# A minibinder against a plant heat shock protein 70

A tyrosine on one of the target's helices offers both an aromatic ring to pack against and a hydroxyl for hydrogen bonding. The target is heat shock protein 70 from flowering plants (Mesangiospermae), possibly a single domain, and the binder is a 63-residue helical miniprotein. Every structure and binding outcome here is a prediction, with no experiment behind it.

Target sequence: MKPKLIALHPANVIELEAEEFAEEDTKVKKKIDACKILEAYVYNMKNQVNNKDNLADKLEADEKEKIETAVKEAVEWLDDNQSAKKEDYEEKLKEVKATRNPIITIVYHRSGGAPGGAADGGDEDDSNDEL

Starting binder: SLSEDEIRRAARIIADMVKLFGLSPEDAAEIVADKYGLDEEEEEEVLEAALRLLAREAARRSQ

Predicted starting complex, target first:
């Protein structure tokens, strides 16, 4: 049995067009998802920096300024780039993460690194095992 | 691959970041994995351990 090109059959043309539309729809969905991920990340970051139970009382002034500037810039970028490519949203997300993530590490170290621990759990004798 | 002790320690840091800073567990795991050079499989291991730790702590508080 040999696959025969169906020159008389319009299904070949329809099948190719359907495949092209499906690929384009997938690209559009991936772009929209990347945009939504960036938007959610930026707004969560804004909420964290302004919430006393999160970061608001734990940041130095320059750390807070860096985060607030990154949020403002990212919101403005999103407003100006409503038709950007998926890769552009992902690159912007990397930039925003590069601002907050080092600050989180610094704040964690400054707070002693252990929320349930006493001030100086320098002794790692927690070998009672069993959590 | 990580030892059991390494997983437990990383998971505690992730759980701490969630509780202290309001990060999602996934975001905290990414920070920890980047800091300690964990690959994707290792990151998932420590994230799962952190989720179990957070769930255990939540159950204790409801008693």
């Amino acid at each position: 049995m040999k696959p025969k090109l169906i020159a008389l059959h319009p299904a070949n043309v329809i099948e190719l067009e359907a495949e092209e539309f499906a690929e384009e729809d997938t690209k559009v969905k991936k772009k929209i998802d990347a945009c939504k991920i960036l938007e959610a990340y930026v707004y969560n970051m804004k909420n964290q920096v302004n919430n006393k139970d999160n970061l608001a009382d734990k940041l130095e002034a320059d750390e807070k300024e860096k985060i607030e500037t990154a949020v403002k810039e990212a919101v403005e970028w999103l407003d100006d780039n409503q038709s950007a490519k998926k890769e552009d949203y992902e690159e912007k997300l990397k930039e925003v993460k590069a601002t907050r993530n080092p600050i989180i590490t610094i704040v964690y170290h400054r707070s002693g690194g252990a929320p349930g621990g006493a001030a100086d759990g320098g002794d790692e004798d927690d070998s009672n095992d069993e959590l | 691959s990580l030892s059991e002790d390494e997983i437990r320690r990383a998971a505690r840091i992730i759980a701490d970041m969630v509780k202290l800073f309001g990060l999602s567990p996934e975001d905290a795991a990414e920070i920890v994995a980047d800091k300690y050079g964990l690959d994707e499989e290792e990151e998932e291991e420590v994230l799962e351990a952190a989720l179990r730790l957070l769930a255990r702590e939540a159950a204790r508080r409801s008693q």

Initially, the binder's first helix gathers around that tyrosine, target Tyr108, while its second helix faces target Lys97, Arg100 and Asn101. Each design mutates the parent sequence, meaning the best binder so far, and is compared with it.

## The connecting loop and its flanking helices

Leu23 to Ala with Leu53 to Val is predicted to reduce affinity greatly. The binder's Leu23, in the loop, rests on target Ile104, while its Leu53, in the third helix, has no steady contact. No reliable pose emerges, so lost packing and a disturbed fold both remain possible causes.

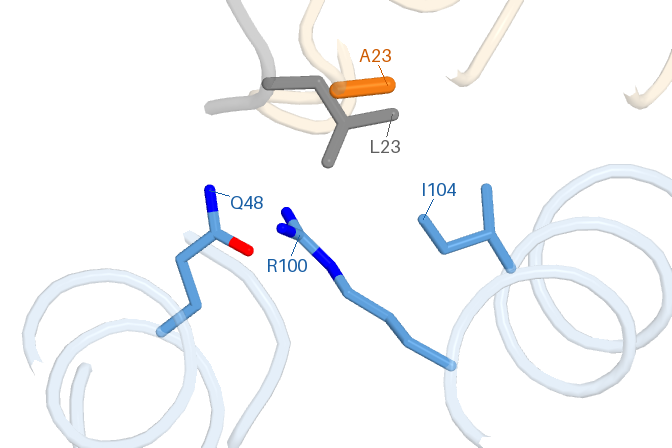
Leu23 to Ala near target Gln48, Arg100 and Ile104, with the old side chain gray, the new orange and the target blue. The close-ups each come from a single predicted structure, whose polar contacts are dashed; the description keeps to bonds found in a majority of the models.

Arg12 to Tyr with Asp16 to Val pushes predicted binding downward. Neither residue at binder position 12 holds a contact. Val16 still touches target Tyr108 but loses aspartate's hydrogen bond to it and its packing on Pro115, suggesting that this position prefers a polar group.

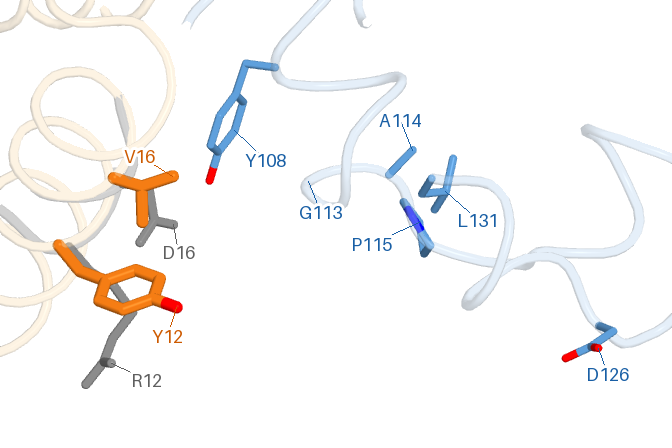
Asp16 to Val and Arg12 to Tyr, with target Tyr108, Pro115 and Leu131.

Arg8 to His with Asp27 to Asn weakens modelled binding. Binder position 8 stays out of contact. Neutral Asn27 keeps target Tyr41 but gives up the salt bridge to Arg100, a plausible cause, and the pose shifts.

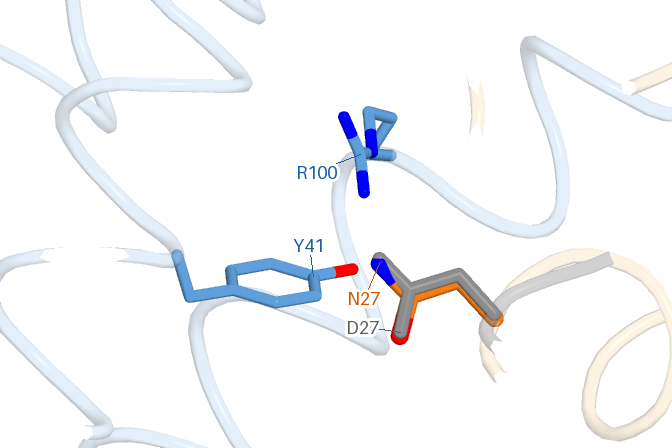
Asp27 to Asn beside target Tyr41 and Arg100.

For predicted binding, Ile31 to Met with Arg56 to Ile is detrimental. Met31 touches target Asn101 and Ile104 as isoleucine does, and binder position 56 touches nothing steadily. The binder shifts and loses its Glu30 packing on target Lys97, but the contacts single out neither mutation.

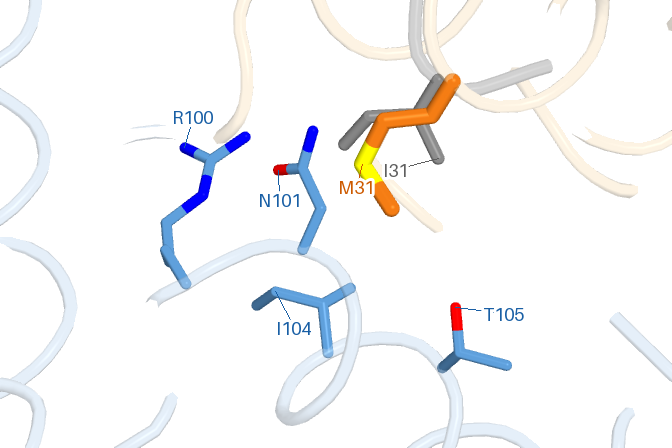
Ile31 to Met beside target Asn101 and Ile104.

## The hydrophobic patch around target Tyr108

With Arg9 to Met and Phe21 to Leu, the binder is predicted to be about on par with its parent. Met9 only grazes the target. Leu21 keeps target Leu55, Lys58 and Tyr108 but loses Ile104 and Val107. New hydrogen bonds to target Asn54, Asn44 and Gln48 in the shifted pose may compensate.

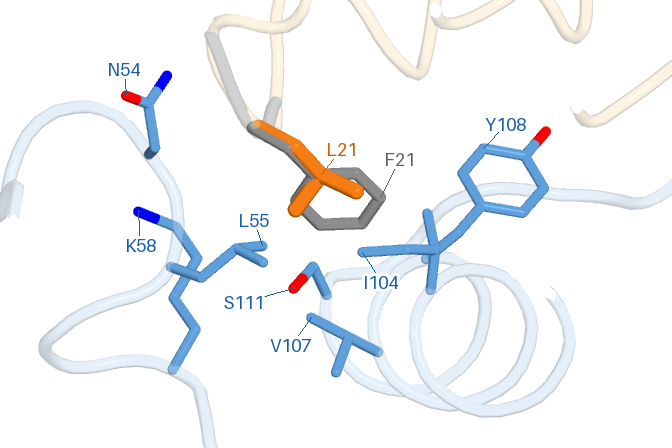
Phe21 to Leu near target Leu55, Ile104 and Tyr108, with the old binder overlaid on the new pose.

Phe21 to Gln with Gly22 to Tyr is expected to reduce affinity sharply, and no pose is trustworthy. Glutamine is a polar substitute for a ring in hydrophobic surroundings, while tyrosine may strain the loop where glycine's backbone bonds to target Gln48. Either could be responsible.

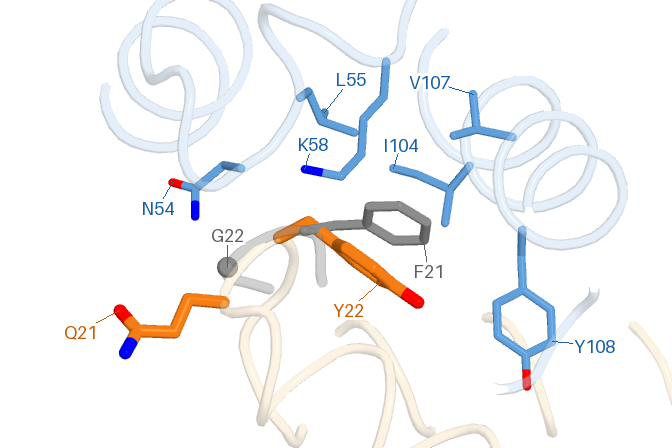
Phe21 to Gln and Gly22 to Tyr overlaid on the parent's pose, near target Asn54, Leu55 and Tyr108.

Ile13 to Met with Asp16 to Asn pushes predicted binding upward, and both enter the parent sequence. Met13 still packs on target Tyr108, and Asn16 keeps the Tyr108 hydrogen bond and Pro115 contact, so that bond evidently needs no charge. The gain may come from the shifted pose: binder Lys19 reaches target Pro115, and the backbone at binder positions 21 and 22 bonds to target Asn54, though a bond to Gln48 is lost.

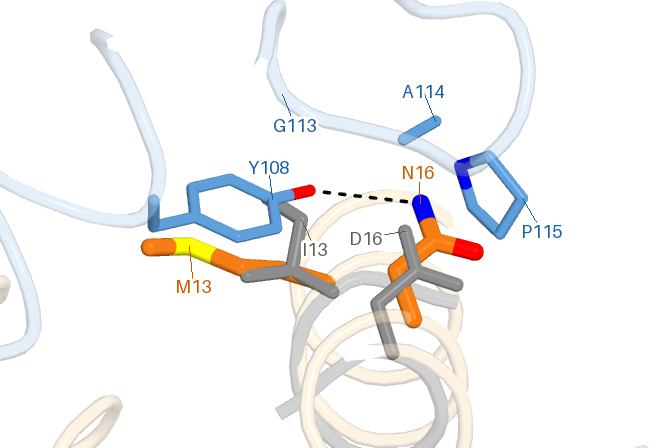
Asp16 to Asn and Ile13 to Met beside target Tyr108 and Pro115.

Asn16 to Ala with Lys35 to Gln greatly weakens computed binding. Ala16 cannot hydrogen bond through its side chain and only brushes target Tyr108. Gln35 similarly loosens lysine's hold on target Thr105 and His109. Both helices lose contacts, so the blame is not yet separable.

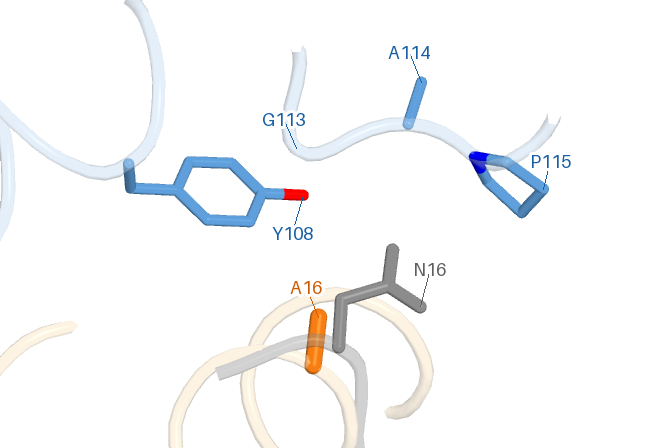
Asn16 to Ala near target Tyr108 and Pro115.

For predicted binding, Leu20 to Met with Ile31 to Val is beneficial, and both are carried forward. Met20 retains leucine's contacts with target Tyr108, Ala114 and Pro115. The smaller Val31 keeps target Asn101 and Ile104 but releases Arg100. Together they may let the helices settle better, since binder Glu30 gains a hydrogen bond to target Tyr41, Leu23 regains target Ile104, and Arg8 reaches target Leu131.

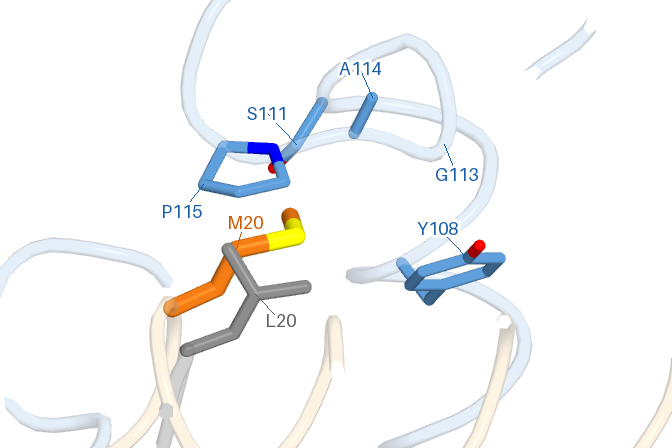
Leu20 to Met among target Tyr108, Ala114 and Pro115.

Lys19 to Arg with Leu23 to Phe gives a binder likely to match its parent. Phe23 adds target Leu55 to the existing Gln48 and Ile104 contacts, while Arg19 loses target Pro115 and binder Asn16 slips from that same loop. The gains and losses may cancel.

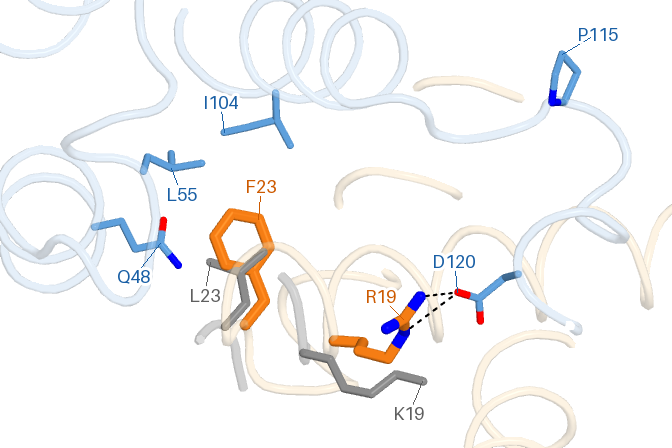
Leu23 to Phe and Lys19 to Arg, with target Gln48, Leu55, Ile104 and Pro115.

Asp5 to His with Phe21 to Val is predicted to lower affinity greatly. Binder position 5 has no steady contact either way. Val21 retains only target Leu55, losing Asn54, Lys58, Ile104, Val107 and Tyr108. Valine is probably too short to span a patch that leucine can still partly cover.

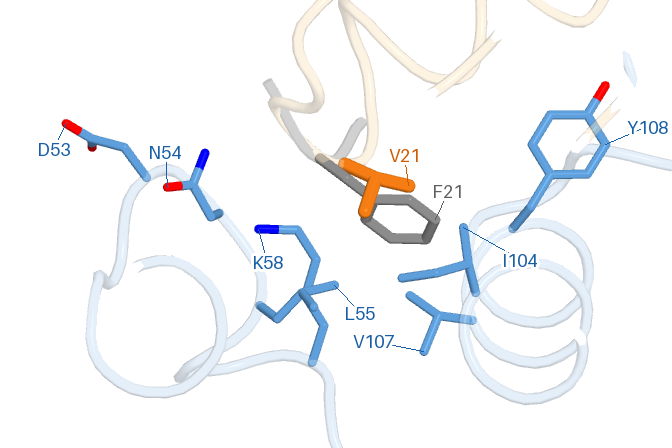
Phe21 to Val near target Leu55, Lys58, Ile104, Val107 and Tyr108.

## The face around target Arg100

Arg8 to Lys with Asp27 to Lys pushes modelled binding far downward. Lys8 loses target Leu131. Lys27 trades the Arg100 salt bridge and hydrogen bonds to target Asn44 and Gln48 for packing on Tyr41. Repulsion from Arg100 is a likely cause.

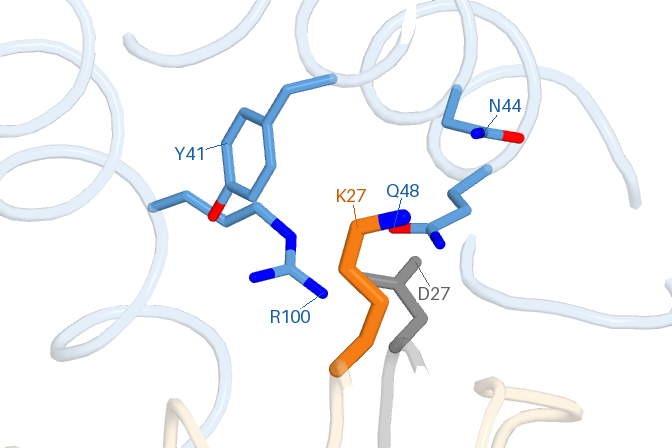
Asp27 to Lys near target Tyr41, Asn44, Gln48 and Arg100.

Glu4 to Lys with Glu30 to Trp strongly weakens predicted binding. Binder position 4 stays out of contact. Trp30 packs on target Tyr41 and Lys97 but forfeits hydrogen bonds to Tyr41 and Asn101 and salt bridges to Lys97 and Arg100. A bulky ring may fit poorly among these polar groups.

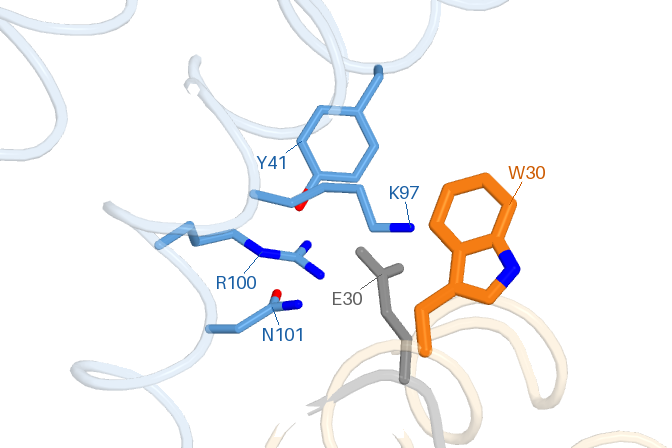
Glu30 to Trp among target Tyr41, Lys97, Arg100 and Asn101.

For computed binding, Met13 to Tyr with Val31 to Ser is highly detrimental. Tyr13 still touches target Tyr108, and Ser31 even adds hydrogen bonds to target Thr105 and the Asn101 backbone. These may not repay the loss of hydrophobic surface against Ile104. Alternatively, tyrosine may dislodge the first helix, which loses contacts with target Gly113 and Pro115.

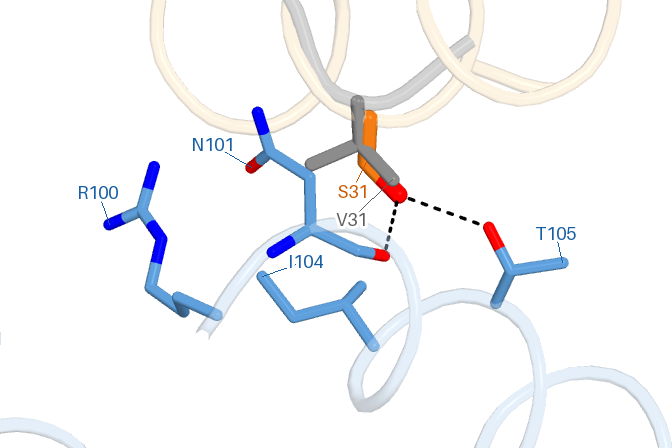
Val31 to Ser beside target Asn101, Ile104 and Thr105.

With Arg8 to Met and Asp27 to Glu, expected affinity stays near the parent's. Met8 loses target Leu131, but Glu27 preserves the bonds to target Asn44, Gln48 and Arg100. Charge appears to matter more here than length.

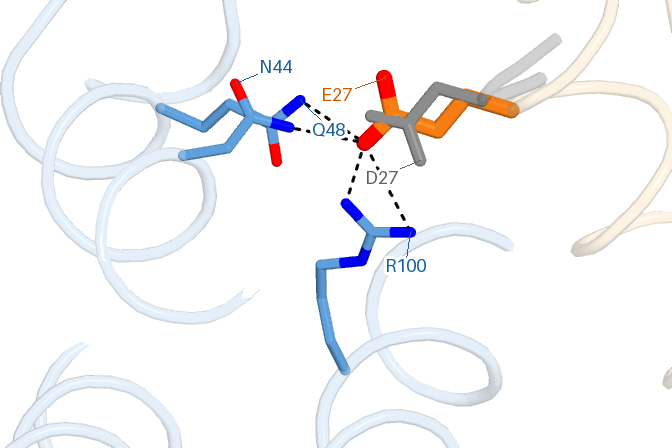
Asp27 to Glu beside target Asn44, Gln48 and Arg100.

## The target's Pro115 loop and the rim

Met20 to Pro with Val31 to Ile is predicted to reduce affinity greatly. Ile31 makes the same contacts as valine, while Pro20 keeps only target Pro115, and binder Asn16 loses target Tyr108. Since earlier parents carry Ile31, helix distortion by proline is the likelier cause.

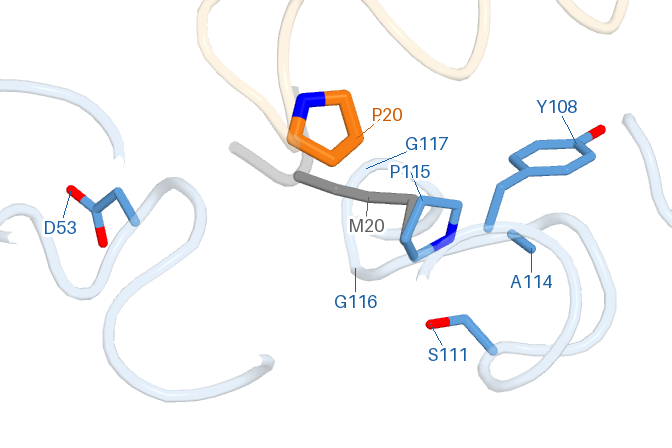
Met20 to Pro near target Tyr108, Ala114 and Pro115.

Arg8 to Gln with Lys35 to Asn barely moves predicted binding. Gln8 loses target Leu131, and Asn35 keeps target Thr105 without the His109 hydrogen bond. That bond seems dispensable, which points toward Ala16 in the earlier design containing Gln35.

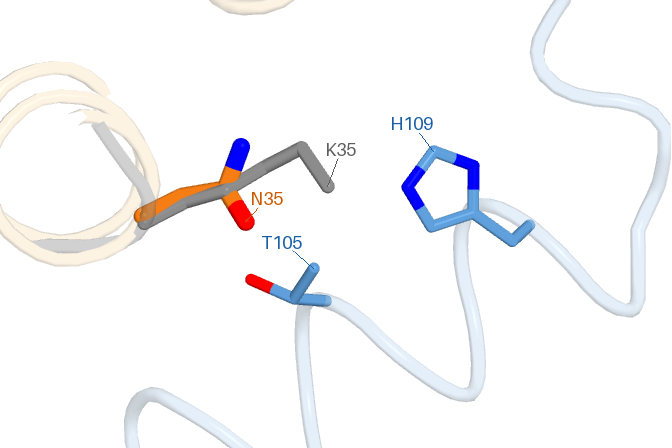
Lys35 to Asn beside target Thr105 and His109.

Glu4 to Gln with Arg8 to Ala leaves modelled binding essentially unchanged. Binder position 4 remains out of contact and Ala8 loses target Leu131, again suggesting that this peripheral contact contributes little.

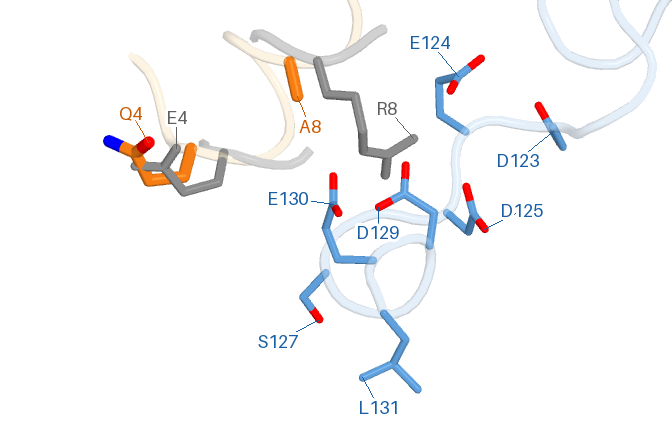
Arg8 to Ala and Glu4 to Gln, with target Asp129, Glu130 and Leu131.

For predicted binding, Arg8 to Met with Glu30 to Gln is roughly neutral. Met8 again loses target Leu131. Gln30 retains only packing on target Lys97, shedding glutamate's salt bridges and hydrogen bonds. Their loss alone therefore cannot readily explain the tryptophan result, leaving bulk or the accompanying Lys4 as suspects.

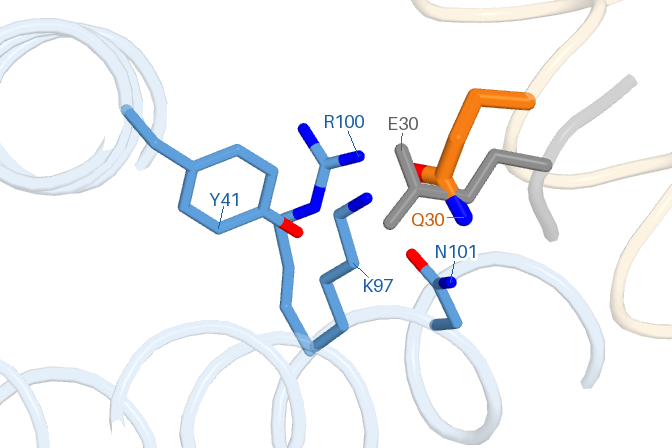
Glu30 to Gln among target Tyr41, Lys97, Arg100 and Asn101.

## What the target asks of a binder

The best design carries Ile13 to Met, Asp16 to Asn, Leu20 to Met and Ile31 to Val. It is predicted to bind far better than the start, with a confidently modelled interface.

Final binder: SLSEDEIRRAARMIANMVKMFGLSPEDAAEVVADKYGLDEEEEEEVLEAALRLLAREAARRSQ

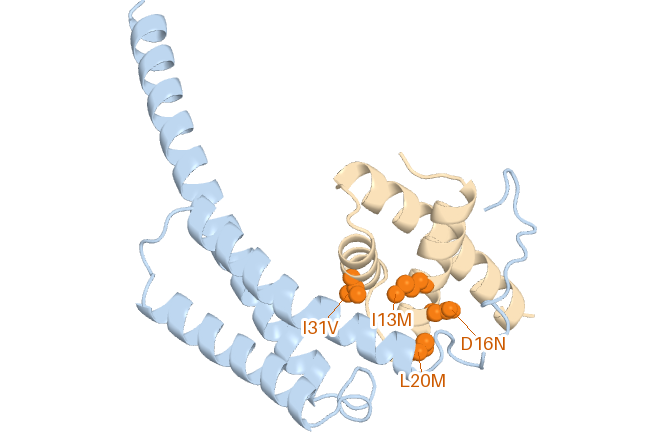
The final complex, with the target pale blue, the binder pale orange and mutated side chains as orange spheres.

Because mutations come in pairs, individual preferences remain inferences. The predictions favor hydrophobic cover around target Tyr108 and Ile104: methionines at binder positions 13, 17 and 20, Phe or Leu at 21, Leu or Phe at 23, and a compact Val at 31. They also favor a hydrogen-bonding side chain such as Asn at binder position 16, facing target Tyr108, and Asp or Glu at 27, facing target Arg100. Binder position 30 accepts Glu or Gln, while 8 and 35 appear more forgiving.

The predictions argue against Val or Ala at binder position 16, proline at 20, short or polar residues at 21, loss or reversal of charge at 27, and a bulky ring at 30. More tentatively, they discourage shrinking Leu23, replacing Gly22 or making position 31 polar.